The surface this nanobody covers is a patch of helices, strands and short loops on an acetyltransferase (GNAT) family protein from Bacillota. Aromatic and aliphatic side chains lie there alongside charged ones, many of them acidic.

The target's sequence is: MKFEPIDIKKHRDYIILFRRDSFVVSFGTDEEFGDEEEYLNWIKASASEFPDGFVMAWEDEIPIGQIELTIRKYEGKTIGYTNLYYLIPEKRGLGLGKELHRYALQFFRKHGISEYHLRVSPSNQ

The nanobody (VHH) starts as: EVQLVESGGGLVQAGESLRLSCAASGSLSRVLMAGWYRQPPGKQREGVAAIYTGIGTVYAESVKGRFAISKANAKNTVYLQMNSLRPEDTAVYYCKVPTSGGGYWGQGTQVTVSS

Predicted complex (target, then binder):
Amino acid sequence: MKFEPIDIKKHRDYIILFRRDSFVVSFGTDEEFGDEEEYLNWIKASASEFPDGFVMAWEDEIPIGQIELTIRKYEGKTIGYTNLYYLIPEKRGLGLGKELHRYALQFFRKHGISEYHLRVSPSNQ
Amino acid sequence: EVQLVESGGGLVQAGESLRLSCAASGSLSRVLMAGWYRQPPGKQREGVAAIYTGIGTVYAESVKGRFAISKANAKNTVYLQMNSLRPEDTAVYYCKVPTSGGGYWGQGTQVTVSS
């Protein structure tokens, strides 16, 4: 599995499909997903600031997952957040969630973050 | 061994439709994802559409609303319906079915759209 920065121009539909499915997995529906253009603009802005925090997971030229990680100041501290860990259904239950988590830990350590709020996606179970 | 055979290409006028087919010689009943790719003249191969069983389909922005990918498990076939064709859609079209050891490509089918 390889991780590469998200390219919104090339992979817009994959990004939306994966995020909508993450809502279905978490909430049983994607009705609360919201505005697609607002989401993509948030990705674009965030990926410009931390390209390595917004990555697609690939297996042989095929997208199979996505990771979204942010770093924010909160009450004088700099804190990491895991906004998304996503794997497509056929890649779940294979232990690949550990690889997503390992990537996130490396990202936070690379940026000097020792405190982070980790969210485990049901797609990784 | 899985072999993929693309068909349905040809020469058409702008605005016309074509339906591409990708038939597998092995079993596609367990193919959970498949994609269509194209290589325009003198350019690199690019993704066109993909189907992810159980979650949906994706399309390149340039073909959204005009192309539709589907899968017929009973026939071990993946389709690409191409409507409102444009000269820019001129390319060799390939299907791909990923596997754990790597993906398989078909031989390609030529689509030529004249103005």
């Amino acid at each position: 599995m390889k991780f590469e920065p998200i390219d919104i121009k090339k992979h817009r539909d994959y990004i939306i499909l994966f995020r909508r499915d993450s809502f279905v997995v978490s909430f049983g529906t994607d009705e609360e997903f919201g505005d697609e253009e607002e989401y993509l603009n948030w990705i674009k802005a965030s990926a410009s600031e931390f390209p390595d925090g917004f990555v697609m997971a690939w297996e042989d030229e095929i997208p199979i997952g996505q990771i979204e990680l942010t770093i924010r100041k909160y009450e004088g501290k700099t804190i990491g957040y895991t906004n998304l860990y996503y794997l497509i259904p056929e890649k779940r239950g294979l232990g690949l969630g550990k690889e997503l988590h390992r990537y996130a830990l490396q990202f936070f350590r690379k940026h000097g973050i020792s405190e982070y709020h980790l969210r485990v996606s049901p797609s990784n179970q | 061994e899985v072999q993929l055979v693309e068909s349905g290409g040809g020469l058409v006028q702008a605005g016309e439709s074509l339906r591409l087919s990708c038939a597998a010689s092995g079993s596609l009943s367990r193919v959970l994802m498949a994609g269509w790719y194209r290589q325009p003249p003198g350019k690199q191969r690019e993704g066109v559409a993909a189907i992810y069983t159980g979650i949906g389909t994706v399309y390149a922005e340039s073909v959204k609303g005009r192309f539709a990918i589907s899968k017929a498990n009973a026939k071990n076939t993946v389709y690409l319906q191409m409507n409102s064709l444009r000269p820019e859609d001129t390319a060799v079209y390939y299907c791909k079915v990923p596997t754990s050891g790597g993906g398989y490509w078909g031989q390609g089918t030529q689509v030529t759209v004249s103005s």

Every structure here is computed, and every effect on binding is a judgment drawn from how a structure prediction model rates the interface, not a measurement. Residues are numbered sequentially along each chain, without an antibody numbering scheme. Each mutant is compared with its parent, the best design up to that point. The first parent is the starting nanobody, which the model cannot place on the target with confidence.

## Tryptophan at position 56

What happens when the nanobody's CDR2 takes the mutation Gly56 to Trp? By the model, the mutant is less likely to bind, so glycine stays. The swap puts the largest side chain where there was none and restricts the backbone. Neither design has a reliable placement, however, so the loss cannot be traced to a contact.

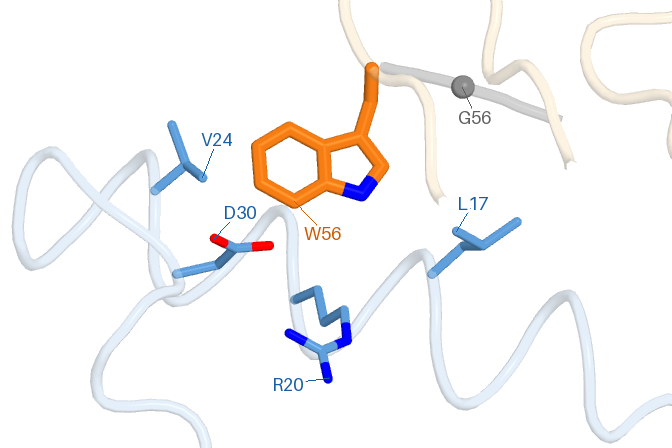
Gly56 to Trp is shown with target Leu17, Arg20, Val24 and Asp30, with the old side chain gray, the new one orange and the target's residues blue, as in all the close-ups. The close-ups each come from a single predicted structure, whose polar contacts are dashed; some don't hold up in repeat predictions, and the text doesn't count them.

## Asparagine at position 96

How does Lys96 to Asn fare, at the base of the nanobody's CDR3? It lowers the predicted chance of binding and is dropped. A long, positive side chain becomes a short, neutral amide, but with both poses uncertain, no target partner can be assigned to either.

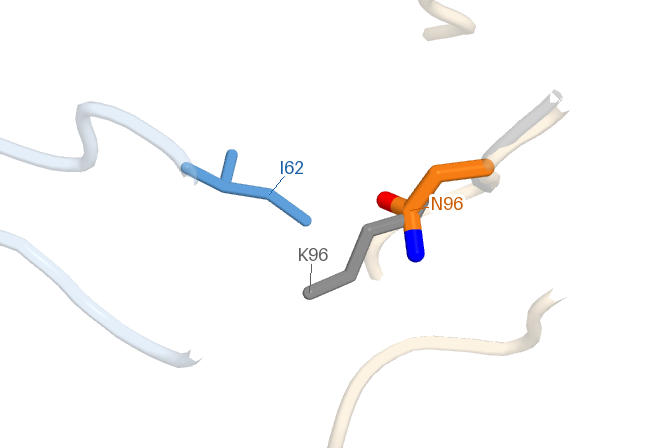
Lys96 to Asn appears with target Ile62, the old binder laid onto the new pose.

## Serine at position 96

And Lys96 to Ser? This mutant is also less likely to bind in the model, and the parent keeps its lysine. There is still no dependable pose to inspect. Since two short, neutral replacements both lose, lysine's charge or reach may be useful here.

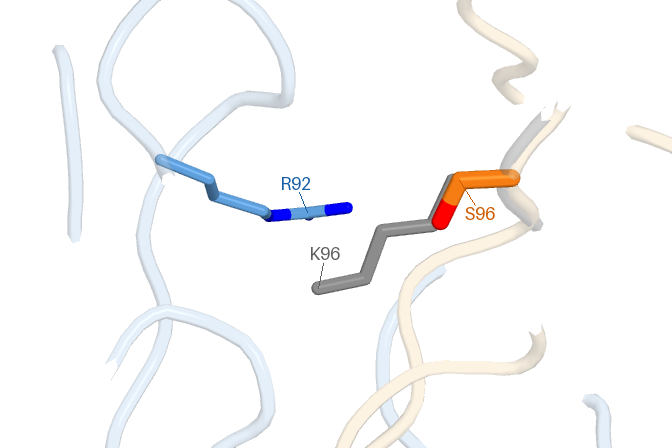
Lys96 to Ser appears with target Arg92, the old binder overlaid on the new pose.

## Positions 52 and 98

What comes of pairing Tyr52 to Asp in CDR2 with Pro98 to Ser in CDR3? The model rates binding as less likely, and neither mutation is kept. One trades an aromatic ring for a small acid, while the other loosens the backbone. Both complexes are uncertain, and the two effects cannot be separated.

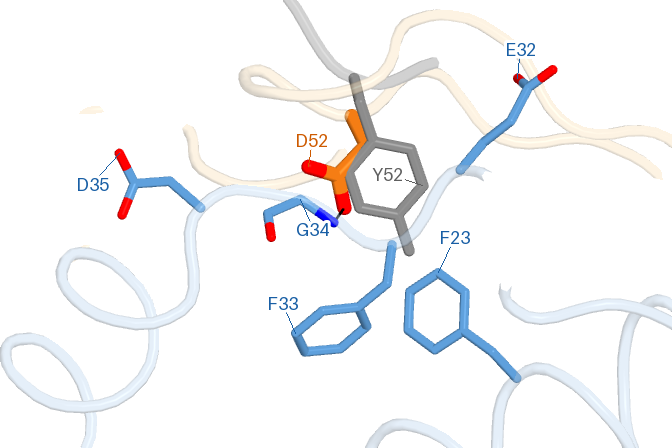
Tyr52 to Asp is drawn with target Phe23, Glu32, Phe33, Gly34 and Asp35, the old binder laid onto the new pose.

## Alanine at position 103

Does Gly103 to Ala, in CDR3, make a difference? The predicted chance of binding stays about the same. With or without the extra methyl group, the model is unsure where the nanobody sits, and the starting design remains the parent.

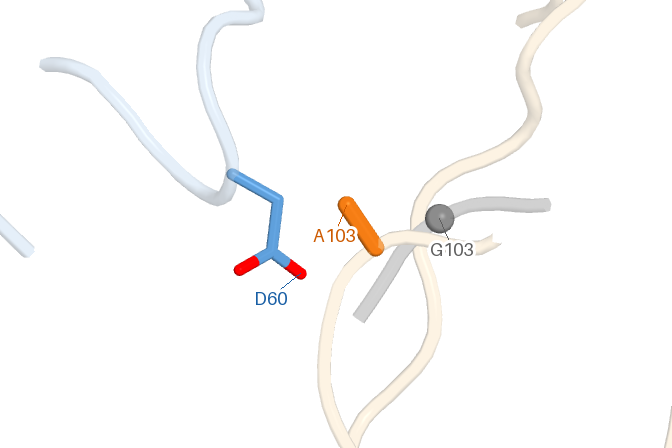
Gly103 to Ala is shown with target Asp60.

## Asparagine at position 102

What about the neighboring mutation, Gly102 to Asn? This mutant is more likely to bind, by the model, and becomes the parent. The nanobody now has a credible position on the target, in which its Asn102 just grazes target Asp60. So light a contact hardly explains the gain. Replacing a flexible glycine may instead alter the shapes that CDR3 prefers.

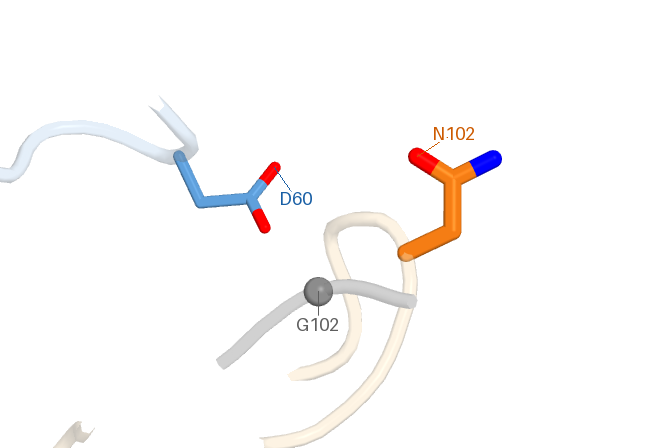
Gly102 to Asn is shown with target Asp60.

## Asparagine at position 103

How does the new parent respond to Gly103 to Asn? Binding becomes less likely in the prediction, so the mutation is discarded. The parent's Gly103 makes a backbone hydrogen bond to target Asp60, whereas the mutant can no longer be placed reliably. Asparagine may disturb the loop in this particular parent, although the earlier alanine result argues against a simple rule that only glycine fits.

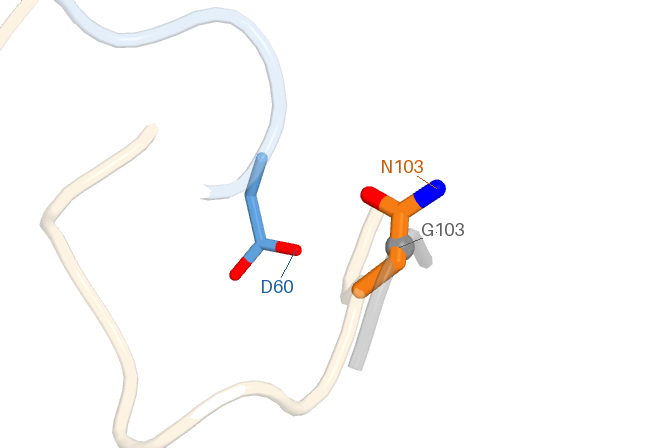
Gly103 to Asn is drawn with target Asp60.

## Leucine at position 55

Does it matter if CDR2 swaps one isomer for another, Ile55 to Leu? The model finds the mutant much less likely to bind, and isoleucine stays. In the parent, Ile55 rests against target Leu17, Asp21 and Pro89. With leucine, the whole pose becomes uncertain. The two side chains share their size and greasiness but branch at different carbons, which suggests that shape matters at this spot.

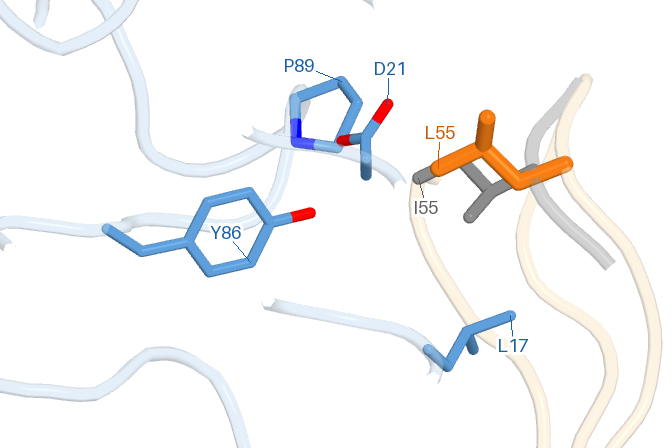
Ile55 to Leu appears with target Leu17, Asp21, Tyr86 and Pro89, the mutant laid onto the earlier design's pose.

## Positions 33 and 98

What do Met33 to His in CDR1 and Pro98 to Lys in CDR3 do together? They raise the modelled likelihood of binding, and both carry forward. The nanobody's His33 touches target Ile62 as methionine did, but loses a backbone hydrogen bond to target Glu90. Lys98 keeps proline's contact with that same isoleucine, lies against target Glu59, and forms salt bridges with target Glu59 and Asp60.

Elsewhere, the nanobody's Tyr52 reaches target Ile62 and its Lys96 hydrogen bonds to the backbone of target Asp60, while its Ala50 and Trp105 lose their packing against target Tyr14 and Glu61, respectively. Like charges also draw close: nanobody Lys98 to target Lys91, and nanobody Glu61 to target Asp13. The new salt bridges plausibly outweigh these costs, but this mutant cannot divide the credit between its mutations.

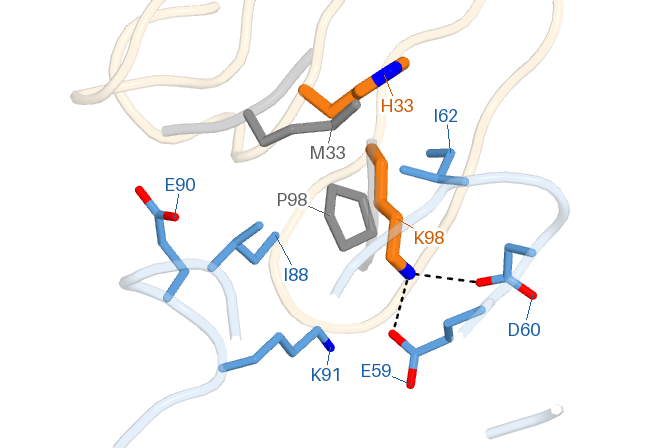
Pro98 to Lys and Met33 to His are shown with target Glu59, Asp60, Ile62, Ile88, Glu90 and Lys91.

## Isoleucine at position 32

What follows from Leu32 to Ile, in CDR1? Binding is predicted to be more likely, making this the new parent. Both side chains lean on target Glu90, and a hydrogen bond from the nanobody's Tyr37 to the backbone of target Glu61 disappears. These contacts do not account for the gain. Branching nearer the backbone might suit the loop better.

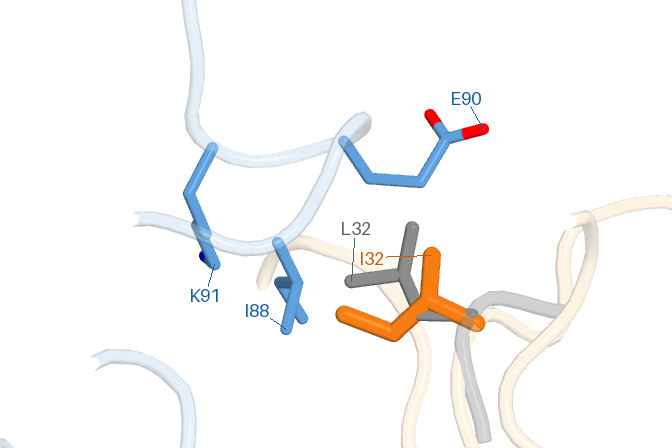
Leu32 to Ile is drawn with target Ile88, Glu90 and Lys91.

## Threonine at position 58

How does Val58 to Thr play out in CDR2? The mutant is less likely to bind, according to the model, and is set aside. Either residue sits against Asp13, Tyr14 and Leu17 on a target helix. Threonine has nearly valine's shape but replaces a methyl with a hydroxyl, which probably makes a poorer neighbor for the target's aromatic ring and leucine.

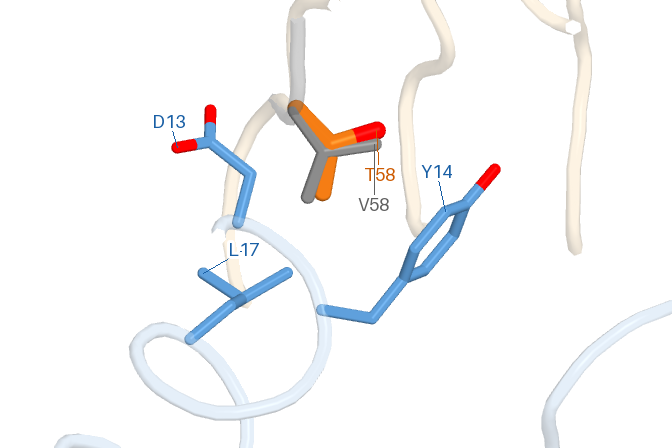
Val58 to Thr is shown with target Asp13, Tyr14 and Leu17.

## Positions 52 and 59

What if two CDR2 tyrosines change at once, Tyr52 to Phe and Tyr59 to Gln? The predicted likelihood of binding falls sharply, and both tyrosines stay. Phe52 still nestles among target Tyr14, Leu17, Phe18, Ile62, Pro63 and Ile88, but without a hydroxyl it loses the hydrogen bond to the backbone of Pro63. The nanobody's Gln59 preserves the backbone hydrogen bond to target Asp13.

The missing hydroxyl is the visible suspect, since a hydrogen bond in greasy surroundings can be valuable. Neither mutation is tested alone, though, so position 59 may share the blame.

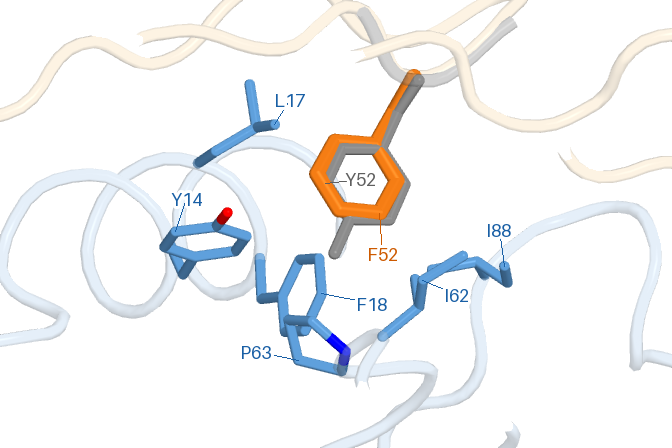
Tyr52 to Phe appears with target Tyr14, Leu17, Phe18, Ile62, Pro63 and Ile88.

## Position 103 in a different parent

What does Gly103 to Asn do now that the parent has changed? By the model, the mutant is about as likely to bind, and it is not adopted. Asparagine makes fuller contact with target Asp60 than glycine does. The nanobody's Arg30 gains a salt bridge with target Glu90, and its Tyr37 regains the hydrogen bond to target Glu61.

Against that, nanobody Lys98 loses packing with target Asp60, and nanobody Ser100 loses its backbone hydrogen bond to target Lys91. These shifts may cancel out. The same mutation was a setback earlier, so its effect depends on the surrounding sequence.

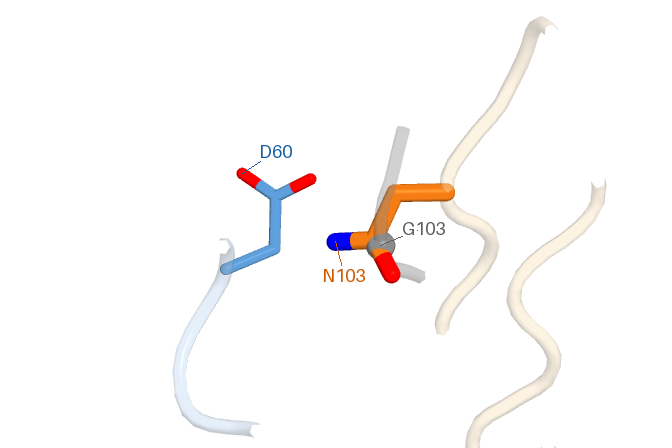
Gly103 to Asn is shown with target Asp60.

## Asparagine at position 100

Does Ser100 to Asn, in CDR3, shift the prediction? The model sees about the same chance of binding, and serine stays. Both residues hydrogen bond to target Lys91 through the backbone, an interaction that need not depend on which small polar side chain is attached.

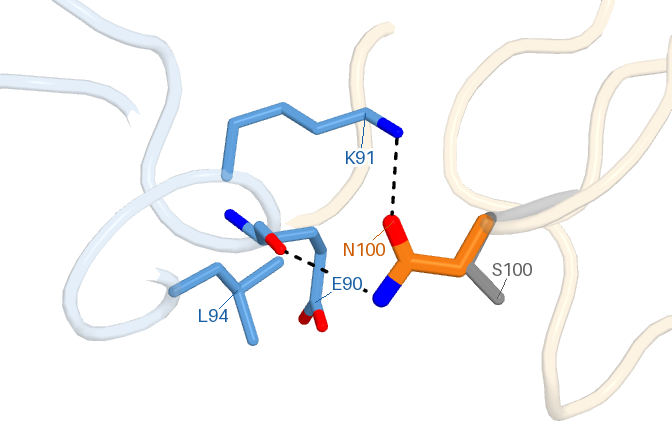
Ser100 to Asn is drawn with target Glu90, Lys91 and Leu94.

## Positions 50 and 57

How does CDR2 take Ala50 to Gln combined with Thr57 to Ile? This mutant is far less likely to bind in the model, so the parent stands. Gln50 presses against target Tyr14, which alanine only brushes, while Ile57 gives up threonine's faint contacts with target Asp13 and Leu17.

The changes spread. Nanobody Tyr52 loses its packing with target Pro63, and the nanobody's framework Glu61 loses its contact and salt bridge with target Arg12. In exchange, nanobody Tyr37 and Trp105 engage target Glu61, and nanobody Lys96 pairs with target Asp60. Extra bulk at position 50 may nudge the interface out of register, though either mutation could be responsible.

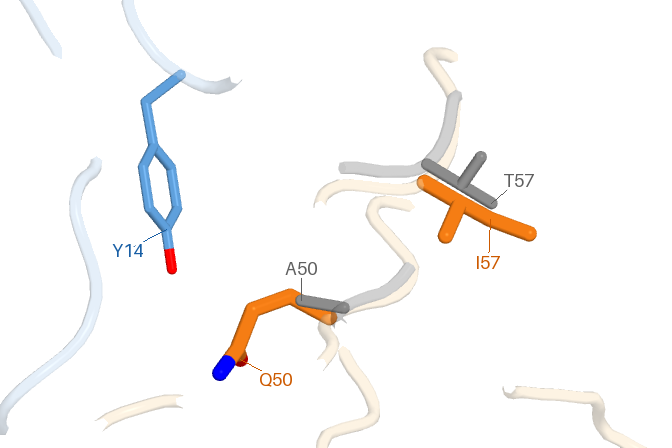
Ala50 to Gln and Thr57 to Ile are shown with target Tyr14.

## Isoleucine at position 58

What is the effect of one more carbon, with Val58 to Ile? It makes binding less likely by the model's estimate, and valine is retained. Ile58 meets the same target Asp13, Tyr14 and Leu17, and nanobody Ile55 picks up target Ile88, but nanobody Glu61 again loses its contact and salt bridge with target Arg12. Together with the threonine result, this suggests that position 58 needs to be both nonpolar and compact.

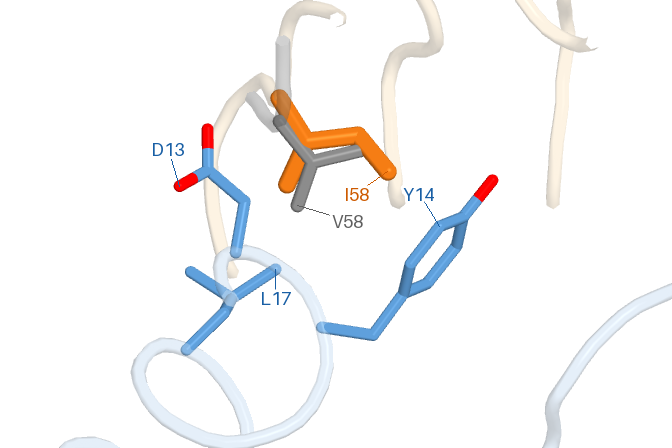
Val58 to Ile appears with target Asp13, Tyr14 and Leu17.

## Asparagine at position 53

Where does Thr53 to Asn, in CDR2, lead? The model judges the mutant more likely to bind, and it takes over as parent. Threonine has no consistent partner on the target, whereas asparagine forms a hydrogen bond with target Glu90. Its amide reaches farther than threonine's hydroxyl and is a good donor to a carboxylate, which probably explains the gain.

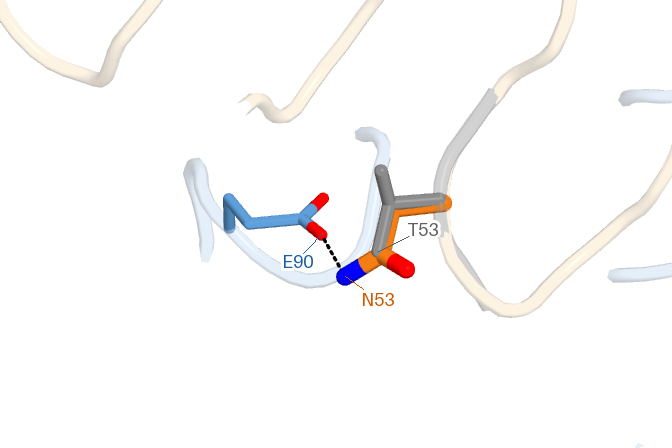
Thr53 to Asn is drawn with target Glu90.

## Positions 33 and 102

What happens when His33 to Met and Asn102 to Gly restore two of the nanobody's starting residues? The computed chance of binding goes up, and both reversions are kept. Position 33 still lies against target Ile62, and position 102 still only skims target Asp60. Nanobody Lys98 loses packing with that aspartate, and nanobody Ser100 loses its backbone hydrogen bond to target Lys91.

The contacts offer no clear reason for the gain, and neither reversion is isolated. Methionine may be a better hydrophobic partner for isoleucine. Asn102, which helped earlier, is evidently dispensable in this setting.

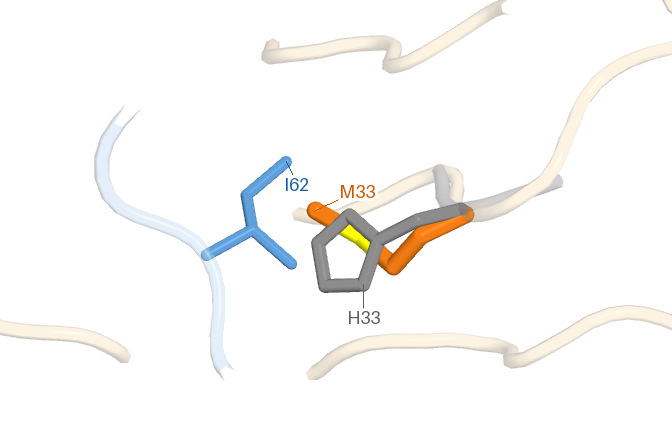
His33 to Met is shown with target Ile62.

## Arginine at position 98

How does a different positive side chain compare, with Lys98 to Arg? The mutant is predicted to be less likely to bind, so lysine remains. Arginine keeps the packing with target Glu59 and Ile62, the salt bridges with target Glu59 and Asp60, and the closeness to target Lys91.

Around it, nanobody Lys96 switches its salt bridge from target Glu61 to Asp60, while nanobody Arg45 and Tyr37 take up bonds with that glutamate. The broader guanidinium group may force a less favorable arrangement of charges, although the contacts alone do not show why it would be worse.

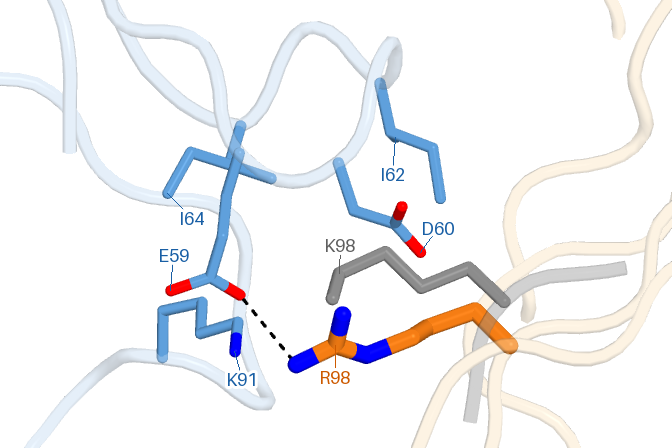
Lys98 to Arg appears with target Glu59, Asp60, Ile62, Ile64 and Lys91.

## The resulting design and what the target wants

The best design overall is the one with Met33 and Gly102 restored: EVQLVESGGGLVQAGESLRLSCAASGSLSRVIMAGWYRQPPGKQREGVAAIYNGIGTVYAESVKGRFAISKANAKNTVYLQMNSLRPEDTAVYYCKVKTSGGGYWGQGTQVTVSS

It differs from the start by Leu32 to Ile, Thr53 to Asn and Pro98 to Lys. By the model, it is far more likely to bind than the starting nanobody, and its interface is predicted with confidence.

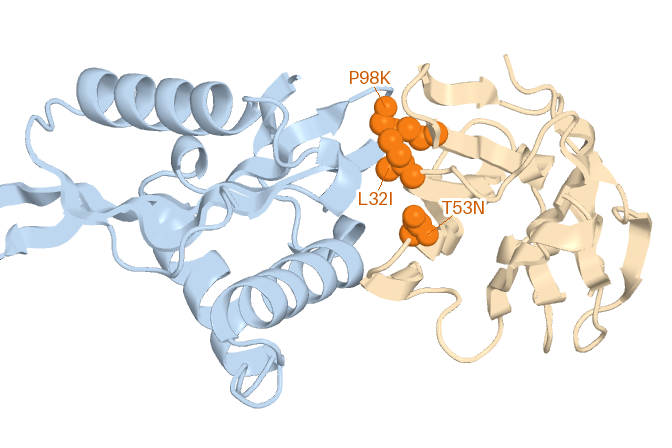
The whole final complex is shown with the target pale blue, the binder pale orange and the side chains that differ from the start as orange spheres.

The predictions favor a binder with a closely fitted hydrophobic center in CDR2. Tyr52 lays its ring among target Tyr14, Leu17, Phe18, Ile62, Pro63 and Ile88, and offers its hydroxyl to the target's backbone. Beside it, the model prefers isoleucine at binder position 55, against target Leu17, Phe18, Asp21 and Pro89, and compact valine at position 58. In CDR1, Met33 covers target Ile62 and Ile32 rests on target Glu90.

Around that center, the predictions favor positive charges and hydrogen bond donors facing the target's acids. The binder's Lys96 and Lys98 serve the target's run of Glu59, Asp60 and Glu61, and its Asn53 bonds to target Glu90. Its Lys64 and the backbone of its Tyr59 hold target Asp13.

In the binder, the model disfavors short neutral residues at position 96, arginine at 98, leucine at 55, and a polar or larger residue at 58. The paired mutations also counsel caution about replacing the tyrosines at 52 and 59 or enlarging positions 50 and 57. On this surface, even a swap that looks conservative can carry a large predicted cost.